The target was dihydrodiol dehydrogenase from Pseudomonadota, and the sequence used may represent one domain of the protein.

Target sequence: MSGETTTPITELAAPFGQEIQLHDVALEDGVKMMRVRIRERSRFTVFDIDPATAKAWGHAMTAWAEATGTLTGMFEDTQND

The site comprised strands and loops bearing a mixture of acidic, basic and nonpolar side chains. The binder was an antibody Fv, with residues numbered sequentially along each chain.

Starting design: VH: EVQLVQSGAEVKKPGASVKVSCKASGYTFTRYWMYWVRQAPGQGLEWIGEIFPGSGTTNFNEKFKSRATLTVDTSTSTAYLELSSLRSEDTAVYYCARRPVRYYWGQGTLVTVSS VL: DIQMTQSPSSLSASVGDRVTITCKASQNIEFDLAWFQQKPGKAPKGLIRSASLLTSGVPSRFSGSGSGTDFTLTISSLQPEDFATYYCQQTYSDSDTFGQGTKVEIK

This is the structural model for those sequences.
């Protein structure tokens, strides 16, 4: 992956020991991707999504969270500074 | 507010064991890793190991693996470090810390090992 | 184990100076590096995570950069309260390690 530029965006703690990292990736051809890196101790799952996929996924996740458990009484620790 | 409150200072003789407690509050204890780190007088930080309270999974610095035991009591939200076969070079301040994402640290527990 | 080497071991600087501390990993750790500040008699305090992400409440004069093996903590304009020892830590492997520390003294 020489020639790509990667910048951290944020980190999130999932409830069962996984850490989710989002990175901004600029490829050599100027294409921008979001790299999703999921850490489980020393094991990593990594894939890149384009802006359209990121937008669609973000909307679906938000809708689910609002409908399911963000209405009252949910504890939420700091996921991002 | 997240707090990690550790047990008080200990004085031990070589060959004894010590058990340091770390009581967590202000967050869901079973959802974050608990680290243990020590610092000998005038020295840097040394990672001892970690435990995930939700599963009991542990990882250790190989240096301590034979002498260190990490446990949790989820009913009291308390983590424990037990270090056996103490030597004078184990004299240090012992810290617990929560991760990820944001680190929260306990106040430290001084363990002094002297004859 | 992944070895973390900090430089310098200590430095003296004046208020207002730009201070740079480096941390080198013995192998590629991608962005899995944190920086901590520790004042005498106190527990460490997190400054930066993922090499460049500033922890909430940390002054913006602190910044981090780097990836792979070479990392830098920068204090853009040193303040009297920045007198402390600074540590890097890798969290890439199952066996975390700290750098040996850099003591910053204010002159």
């Amino acid at each position: 992956m020489s020639g790509e530029t990667t910048t951290p965006i944020t980190e999130l703690a999932a409830p069962f020991g996984q850490e989710i990292q989002l990175h901004d990736v600029a490829l050599e051809d100027g294409v921008k991707m979001m790299r999703v890196r999921i850490r489980e101790r020393s094991r990593f799952t990594v894939f890149d999504i384009d802006p359209a996929t990121a937008k669609a996924w973000g909307h679906a996740m938000t809708a689910w969270a609002e409908a399911t458990g963000t209405l009252t009484g949910m504890f939420e620790d700091t996921q991002n500074d | 507010e997240v707090q990690l409150v550790q047990s008080g200072a200990e004085v031990k003789k070589p060959g004894a064991s010590v058990k340091v407690s770390c009581k967590a509050s202000g967050y869901t204890f079973t959802r974050y890793w608990m680290y243990w780190v020590r610092q000998a007088p005038g020295q840097g930080l040394e990672w001892i190991g970690e435990i995930f309270p939700g599963s009991g999974t542990t990882n250790f610095n190989e240096k301590f693996k034979s002498r260190a035991t990490l446990t949790v009591d989820t009913s009291t939200s308390t983590a424990y470090l037990e270090l056996s076969s103490l030597r004078s070079e184990d004299t240090a301040v012992y810290y617990c810390a929560r991760r990820p994402v944001r680190y929260y640290w306990g106040q430290g527990t001084l363990v002094t090992v002297s004859s | 184990d992944i070895q973390m080497t900090q430089s310098p071991s200590s430095l003296s600087a004046s208020v207002g100076d730009r201070v740079t501390i480096t941390c080198k990993a013995s192998q590629n750790i991608e962005f899995d590096l944190a920086w901590f500040q520790q004042k005498p008699g106190k527990a460490p305090k997190g400054l930066i995570r993922s090499a460049s992400l500033l922890t909430s409440g940390v002054p913006s004069r602190f910044s981090g950069s780097g990836s792979g093996t070479d990392f830098t903590l920068t204090i853009s304009s040193l303040q009297p309260e920045d007198f402390a020892t600074y540590y890097c830590q890798q969290t890439y492997s199952d066996s975390d390690t700290f750098g040996q520390g850099t003591k910053v003294e204010i002159k």

All structures and binding effects described here were predicted by computation, and none was measured in the laboratory. Each variant was made from, and compared with, the best design up to that point, termed the baseline.

Introducing light-chain S95->V left predicted binding steady. Neither side chain at this CDR-L3 position made a stable target contact, which may explain the tolerance. A hydrogen bond from light-chain T91 to target R39 was lost without evident cost, and the starting design remained the baseline.

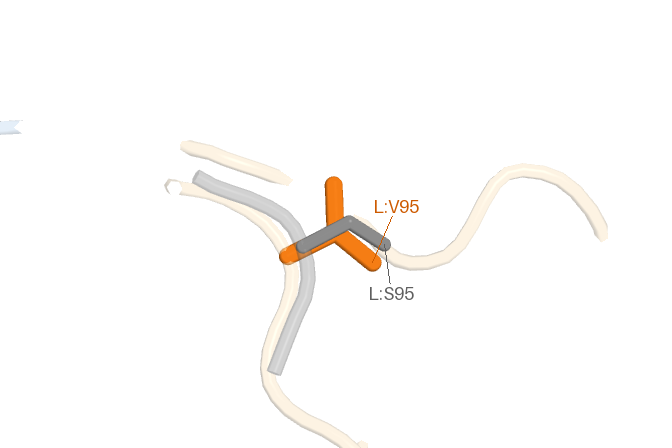
Light-chain S95->V, with the old side chain in gray and the new in orange; target residues, blue in these close-ups, are too distant to appear here. Only one of the repeated predictions is pictured each time, with dashes for its possible hydrogen bonds; some don't hold up in repeat predictions, and the text doesn't count them.

Predicted affinity following heavy-chain T58->I was essentially unchanged. Threonine and isoleucine both only grazed target R41 from CDR-H2, so the added hydrophobic bulk apparently had little to rest against. Neighboring heavy-chain N59 gained packing against R41, but the mutation was not retained.

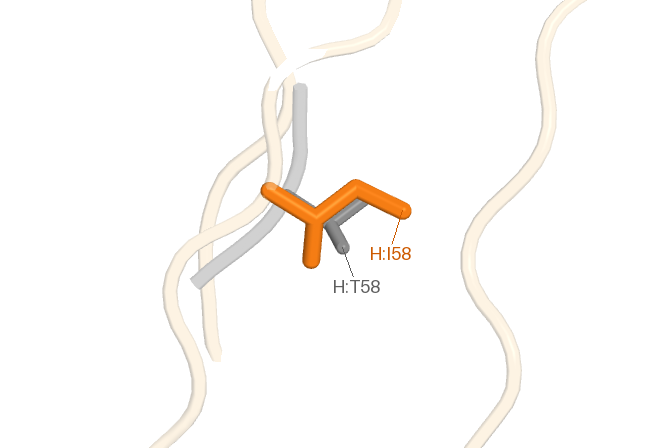
Heavy-chain T58->I, with no target residue near enough to be drawn.

With light-chain S56->A, modelled binding stayed where it was. The CDR-L2 serine had lain against target D81 and formed a backbone hydrogen bond with it, whereas alanine made no lasting contact. That attachment therefore seemed dispensable, although the baseline kept its serine.

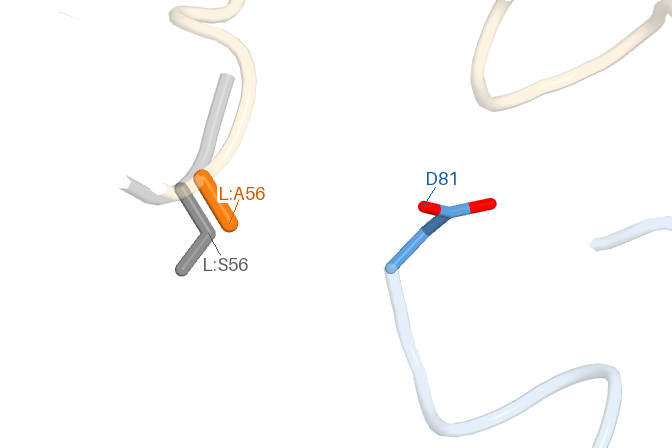
Light-chain S56->A, shown with target D81.

The variant carrying light-chain S52->G was predicted to track the baseline closely. This CDR-L2 position merely brushed target P8 with or without a side chain. Light-chain F31 exchanged its packing on target T6 and P8 for contact with R37, and light-chain R49 stopped packing against target D81. These shifts had little net effect, and the mutation was set aside.

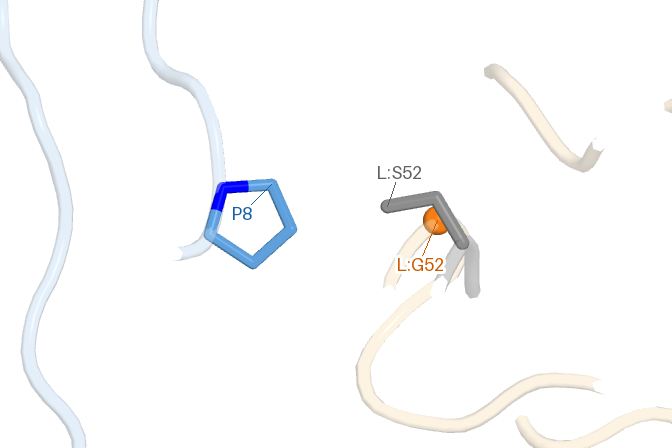
Light-chain S52->G, shown with target P8.

Introducing heavy-chain F52->D gave looser predicted binding. The CDR-H2 phenylalanine had rested against target F16 and G17, while aspartate found no stable partner, probably because a short, charged side chain was poorly suited to covering this nonpolar loop. Other losses included the salt bridge from heavy-chain R99 to target E19. Phenylalanine was kept.

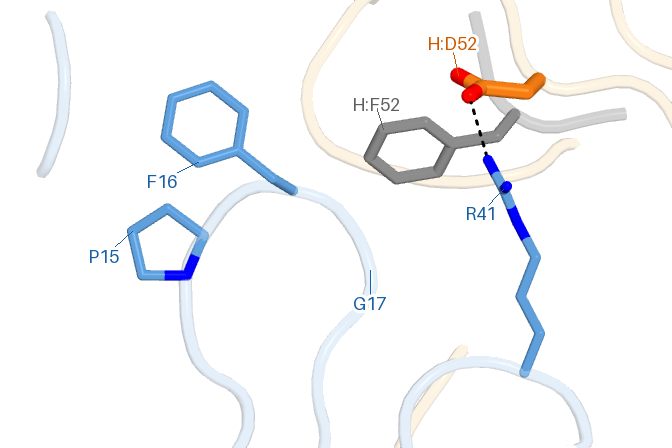
Heavy-chain F52->D, shown with target P15, F16, G17 and R41.

Computed affinity following light-chain D32->Q together with light-chain S50->H turned out lower. In CDR-L1, glutamine preserved the hydrogen bond to target Q21 but, being neutral, could not maintain the salt bridge with R37. In CDR-L2, histidine gave up serine's hydrogen bond to target E11 for one to H23 and packed against P8, Q21 and H23. The new contacts may have been poor compensation for those with charged partners, but neither mutation was tested alone. Both were discarded.

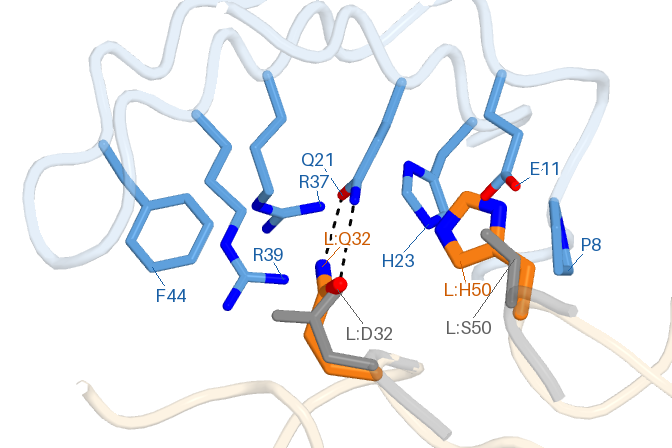
Light-chain D32->Q and S50->H, shown with target P8, E11, Q21, H23, R37, R39 and F44.

With light-chain D96->H, modelled binding improved. The CDR-L3 aspartate had made no consistent target contact, whereas histidine hydrogen-bonded to target R39, as light-chain T91 lost one such bond. Heavy-chain T58 gained a backbone hydrogen bond to target R41 and heavy-chain P100 met target A13, while heavy-chain W33 ceased packing against R41. The benefit could have come from the new histidine contact or from this wider adjustment. The variant became the baseline.

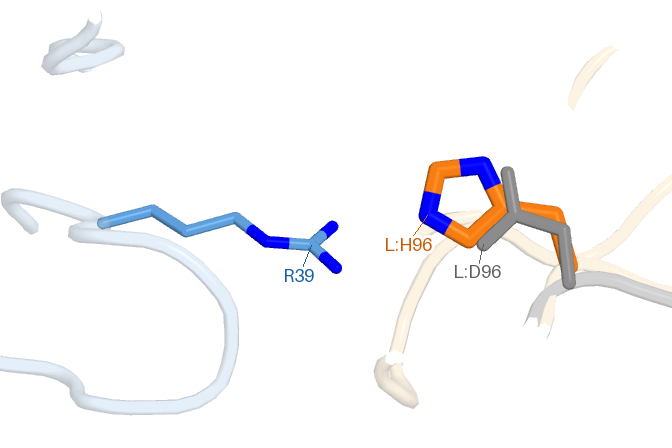
Light-chain D96->H, shown with target R39.

The variant adding heavy-chain Y103->H was predicted to outbind that baseline and replaced it. Neither residue at this CDR-H3 position engaged the target steadily, so direct contacts did not explain the result. Nearby heavy-chain V101 gained a backbone hydrogen bond to target E11, suggesting an effect on loop conformation, although hydrogen bonds from heavy-chain W33, heavy-chain T58 and light-chain D94 were lost.

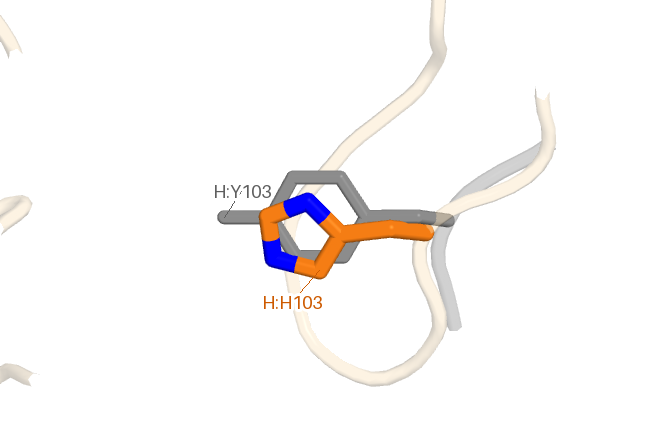
Heavy-chain Y103->H, with no target residue near enough to be drawn.

Introducing light-chain L53->F loosened predicted binding. Leucine in CDR-L2 had lain along target P8, I9 and T10, while phenylalanine missed I9. The bond from heavy-chain V101 to target E11 disappeared, light-chain F31 shifted toward target Q21 and R37, and heavy-chain R99 approached the like-charged target R39. The larger, rigid ring plausibly fitted this strand less well and disturbed the surrounding interface. Leucine was retained.

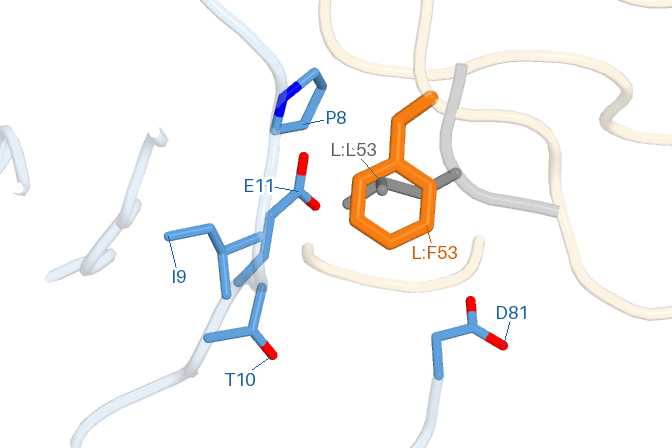
Light-chain L53->F, shown with target P8, I9, T10, E11 and D81.

Predicted affinity following heavy-chain T57->D together with light-chain S93->K turned out higher. In CDR-H2, aspartate kept threonine's packing against target R41 and added a salt bridge, and heavy-chain T58 recovered its backbone hydrogen bond to the same arginine. In CDR-L3, lysine only skimmed target R39, to which serine had formed a backbone hydrogen bond. Charge pairing with R41 was a plausible explanation, but the two contributions were not separated. Both mutations entered the baseline.

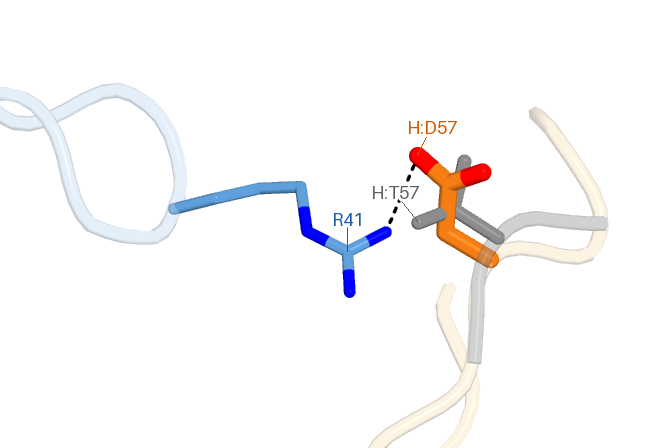
Heavy-chain T57->D, shown with target R41.

With heavy-chain R102->Q, modelled binding remained about level. The CDR-H3 arginine had packed against target D81 without forming a salt bridge, which may be why its charge was expendable. Glutamine preserved the packing and added a hydrogen bond to D81, but the baseline stood.

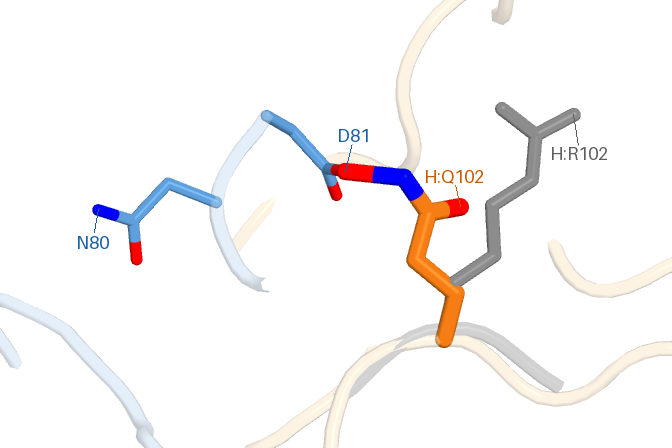
Heavy-chain R102->Q, shown with target N80 and D81.

The variant combining heavy-chain R102->Q and light-chain S95->V was predicted to bind much like the baseline. Here glutamine traded arginine's packing on target D81 for a hydrogen bond to the N80 backbone, and valine, like serine, had no stable partner. Light-chain K93 gained a backbone hydrogen bond to target R39. Two individually neutral mutations thus stayed neutral together, and neither was adopted.

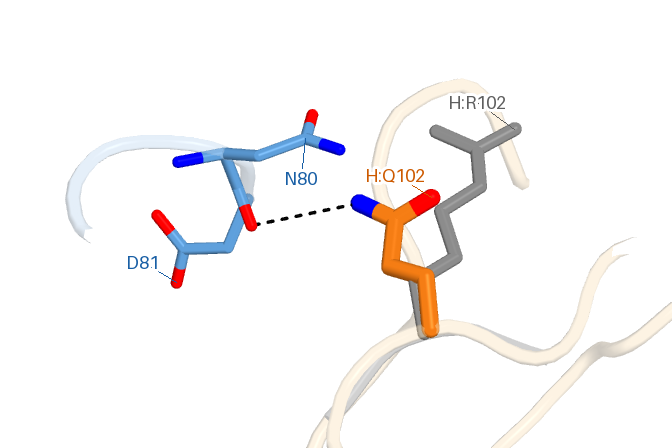
Heavy-chain R102->Q in the double variant, shown with target N80 and D81.

Introducing heavy-chain R99->Q weakened predicted binding. This CDR-H3 arginine had formed a salt bridge with target E19, and glutamine made no persistent contact. A salt bridge between light-chain D32 and target R39 also disappeared. In contrast to heavy-chain position 102, the positive charge here had a direct partner, which probably accounted for its value. Arginine was kept.

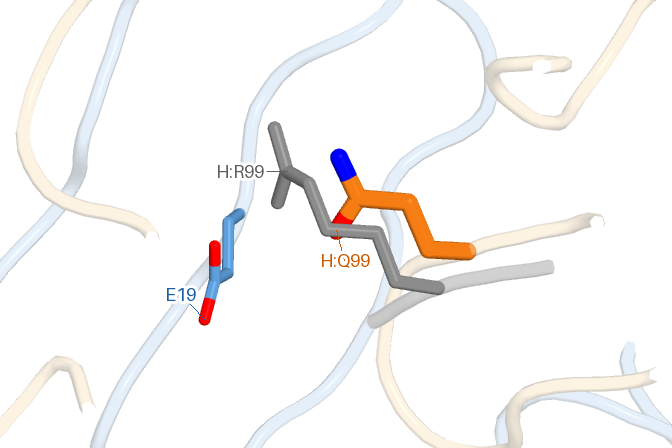
Heavy-chain R99->Q, shown with target E19.

Computed affinity following heavy-chain T28->L was effectively the same. The CDR-H1 threonine had hydrogen-bonded to target D77, whereas leucine made only glancing contact with M74, E76 and D77. The hydrogen bond appeared to contribute little, and the mutation was not carried forward.

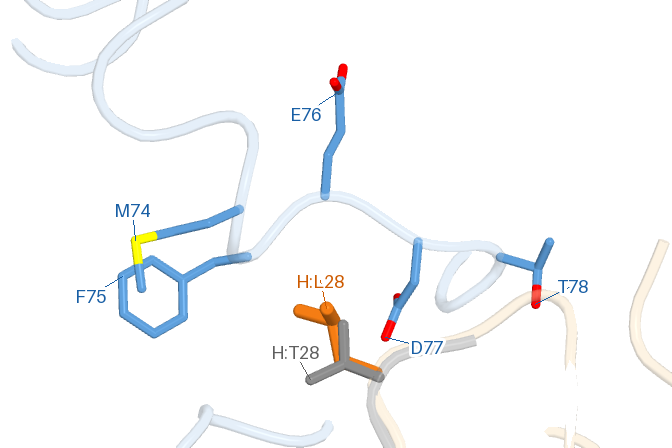
Heavy-chain T28->L, shown with target M74, F75, E76, D77 and T78.

With heavy-chain F52->H and D57->G together, modelled binding held near the baseline. Histidine preserved the packing against target F16 and G17, as aspartate had not, and added a hydrogen bond to the G17 backbone. Glycine forfeited the salt bridge with target R41, while heavy-chain R31 gained one with target D77. Gains and losses may have cancelled, although their individual sizes were unresolved. Neither mutation was kept.

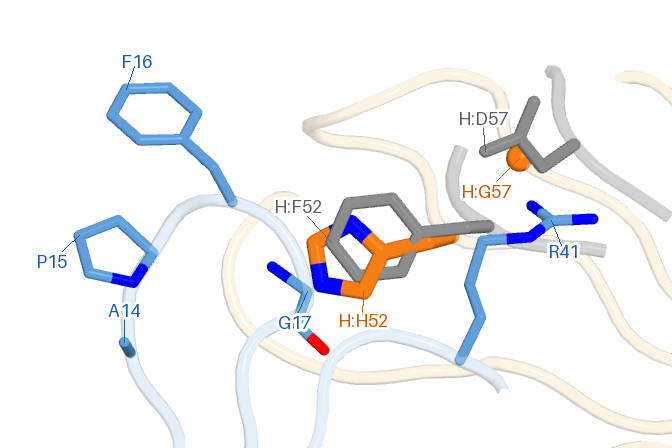
Heavy-chain F52->H and D57->G, shown with target A14, P15, F16, G17 and R41.

The variant carrying heavy-chain R31->D was predicted to underperform the baseline and was dropped. Arginine in CDR-H1 had hydrogen-bonded to the target A13 backbone and packed against P15 and T78, while aspartate retained only P15. Shorter reach and a negative charge near acidic target residues were likely causes. The salt bridge from light-chain D32 to target R39 was also lost, but the neutral F52->H and D57->G variant had lacked it too.

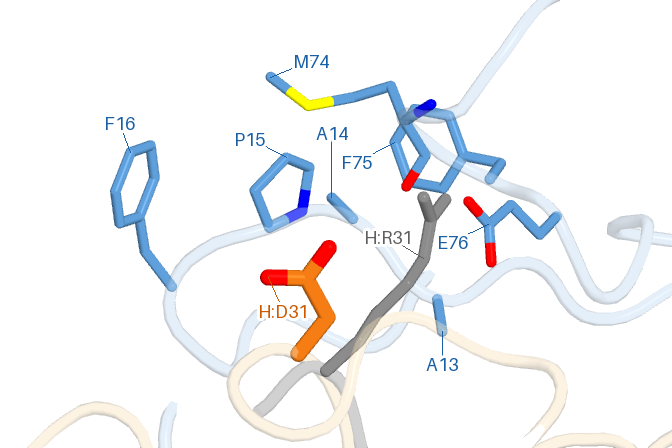
Heavy-chain R31->D, shown with target A13, A14, P15, F16, M74, F75 and E76.

Introducing heavy-chain V101->Y produced looser predicted binding. The CDR-H3 valine had packed against target E11, L12 and D81 and formed a backbone hydrogen bond with E11. Tyrosine lost all of these and lay against target D77 and T78 instead, suggesting that it was too large for the space beside the strand. Valine was retained.

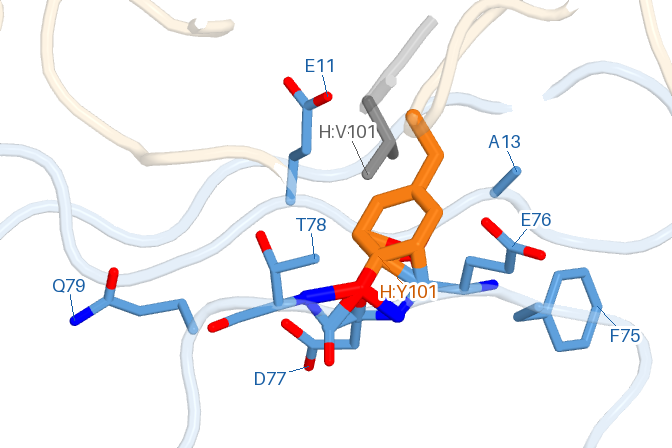
Heavy-chain V101->Y, shown with target E11, A13, F75, E76, D77, T78 and Q79.

The best design overall carried heavy-chain T57->D and Y103->H with light-chain S93->K and D96->H. It was predicted to bind far better than the starting design, with moderate confidence in the modelled interface. The hydrogen bond from light-chain H96 to target R39 was not evident in the final structure, leaving that mutation's mechanism uncertain.

Final design: VH: EVQLVQSGAEVKKPGASVKVSCKASGYTFTRYWMYWVRQAPGQGLEWIGEIFPGSGDTNFNEKFKSRATLTVDTSTSTAYLELSSLRSEDTAVYYCARRPVRHYWGQGTLVTVSS VL: DIQMTQSPSSLSASVGDRVTITCKASQNIEFDLAWFQQKPGKAPKGLIRSASLLTSGVPSRFSGSGSGTDFTLTISSLQPEDFATYYCQQTYKDSHTFGQGTKVEIK

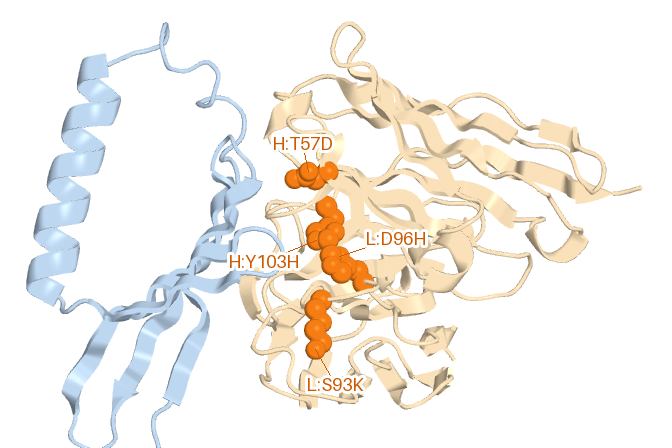
The final complex, with the target in pale blue, the binder in pale orange and side chains differing from the start as orange spheres.

Overall, the predictions favored matched charges and closely fitting side chains. On the heavy chain, they favored R99 opposite target E19, the long R31 reaching target A13 and P15, a ring at position 52 against target F16 and G17, and the compact V101 beside target E11 and L12. On the light chain, they favored L53 along target P8 to T10. Support for heavy-chain D57 opposite target R41, and for light-chain K93, D32 and S50, came only from paired mutations. Histidines at light-chain 96 and heavy-chain 103 were each favored, possibly through indirect effects.

The predictions disfavored aspartate at heavy-chain 31 or 52, glutamine at heavy-chain 99, and bulky aromatics at heavy-chain 101 or light-chain 53. The substitutions tried at heavy-chain 28, 58 and 102 and light-chain 52, 56 and 95 were tolerated but offered no predicted gain.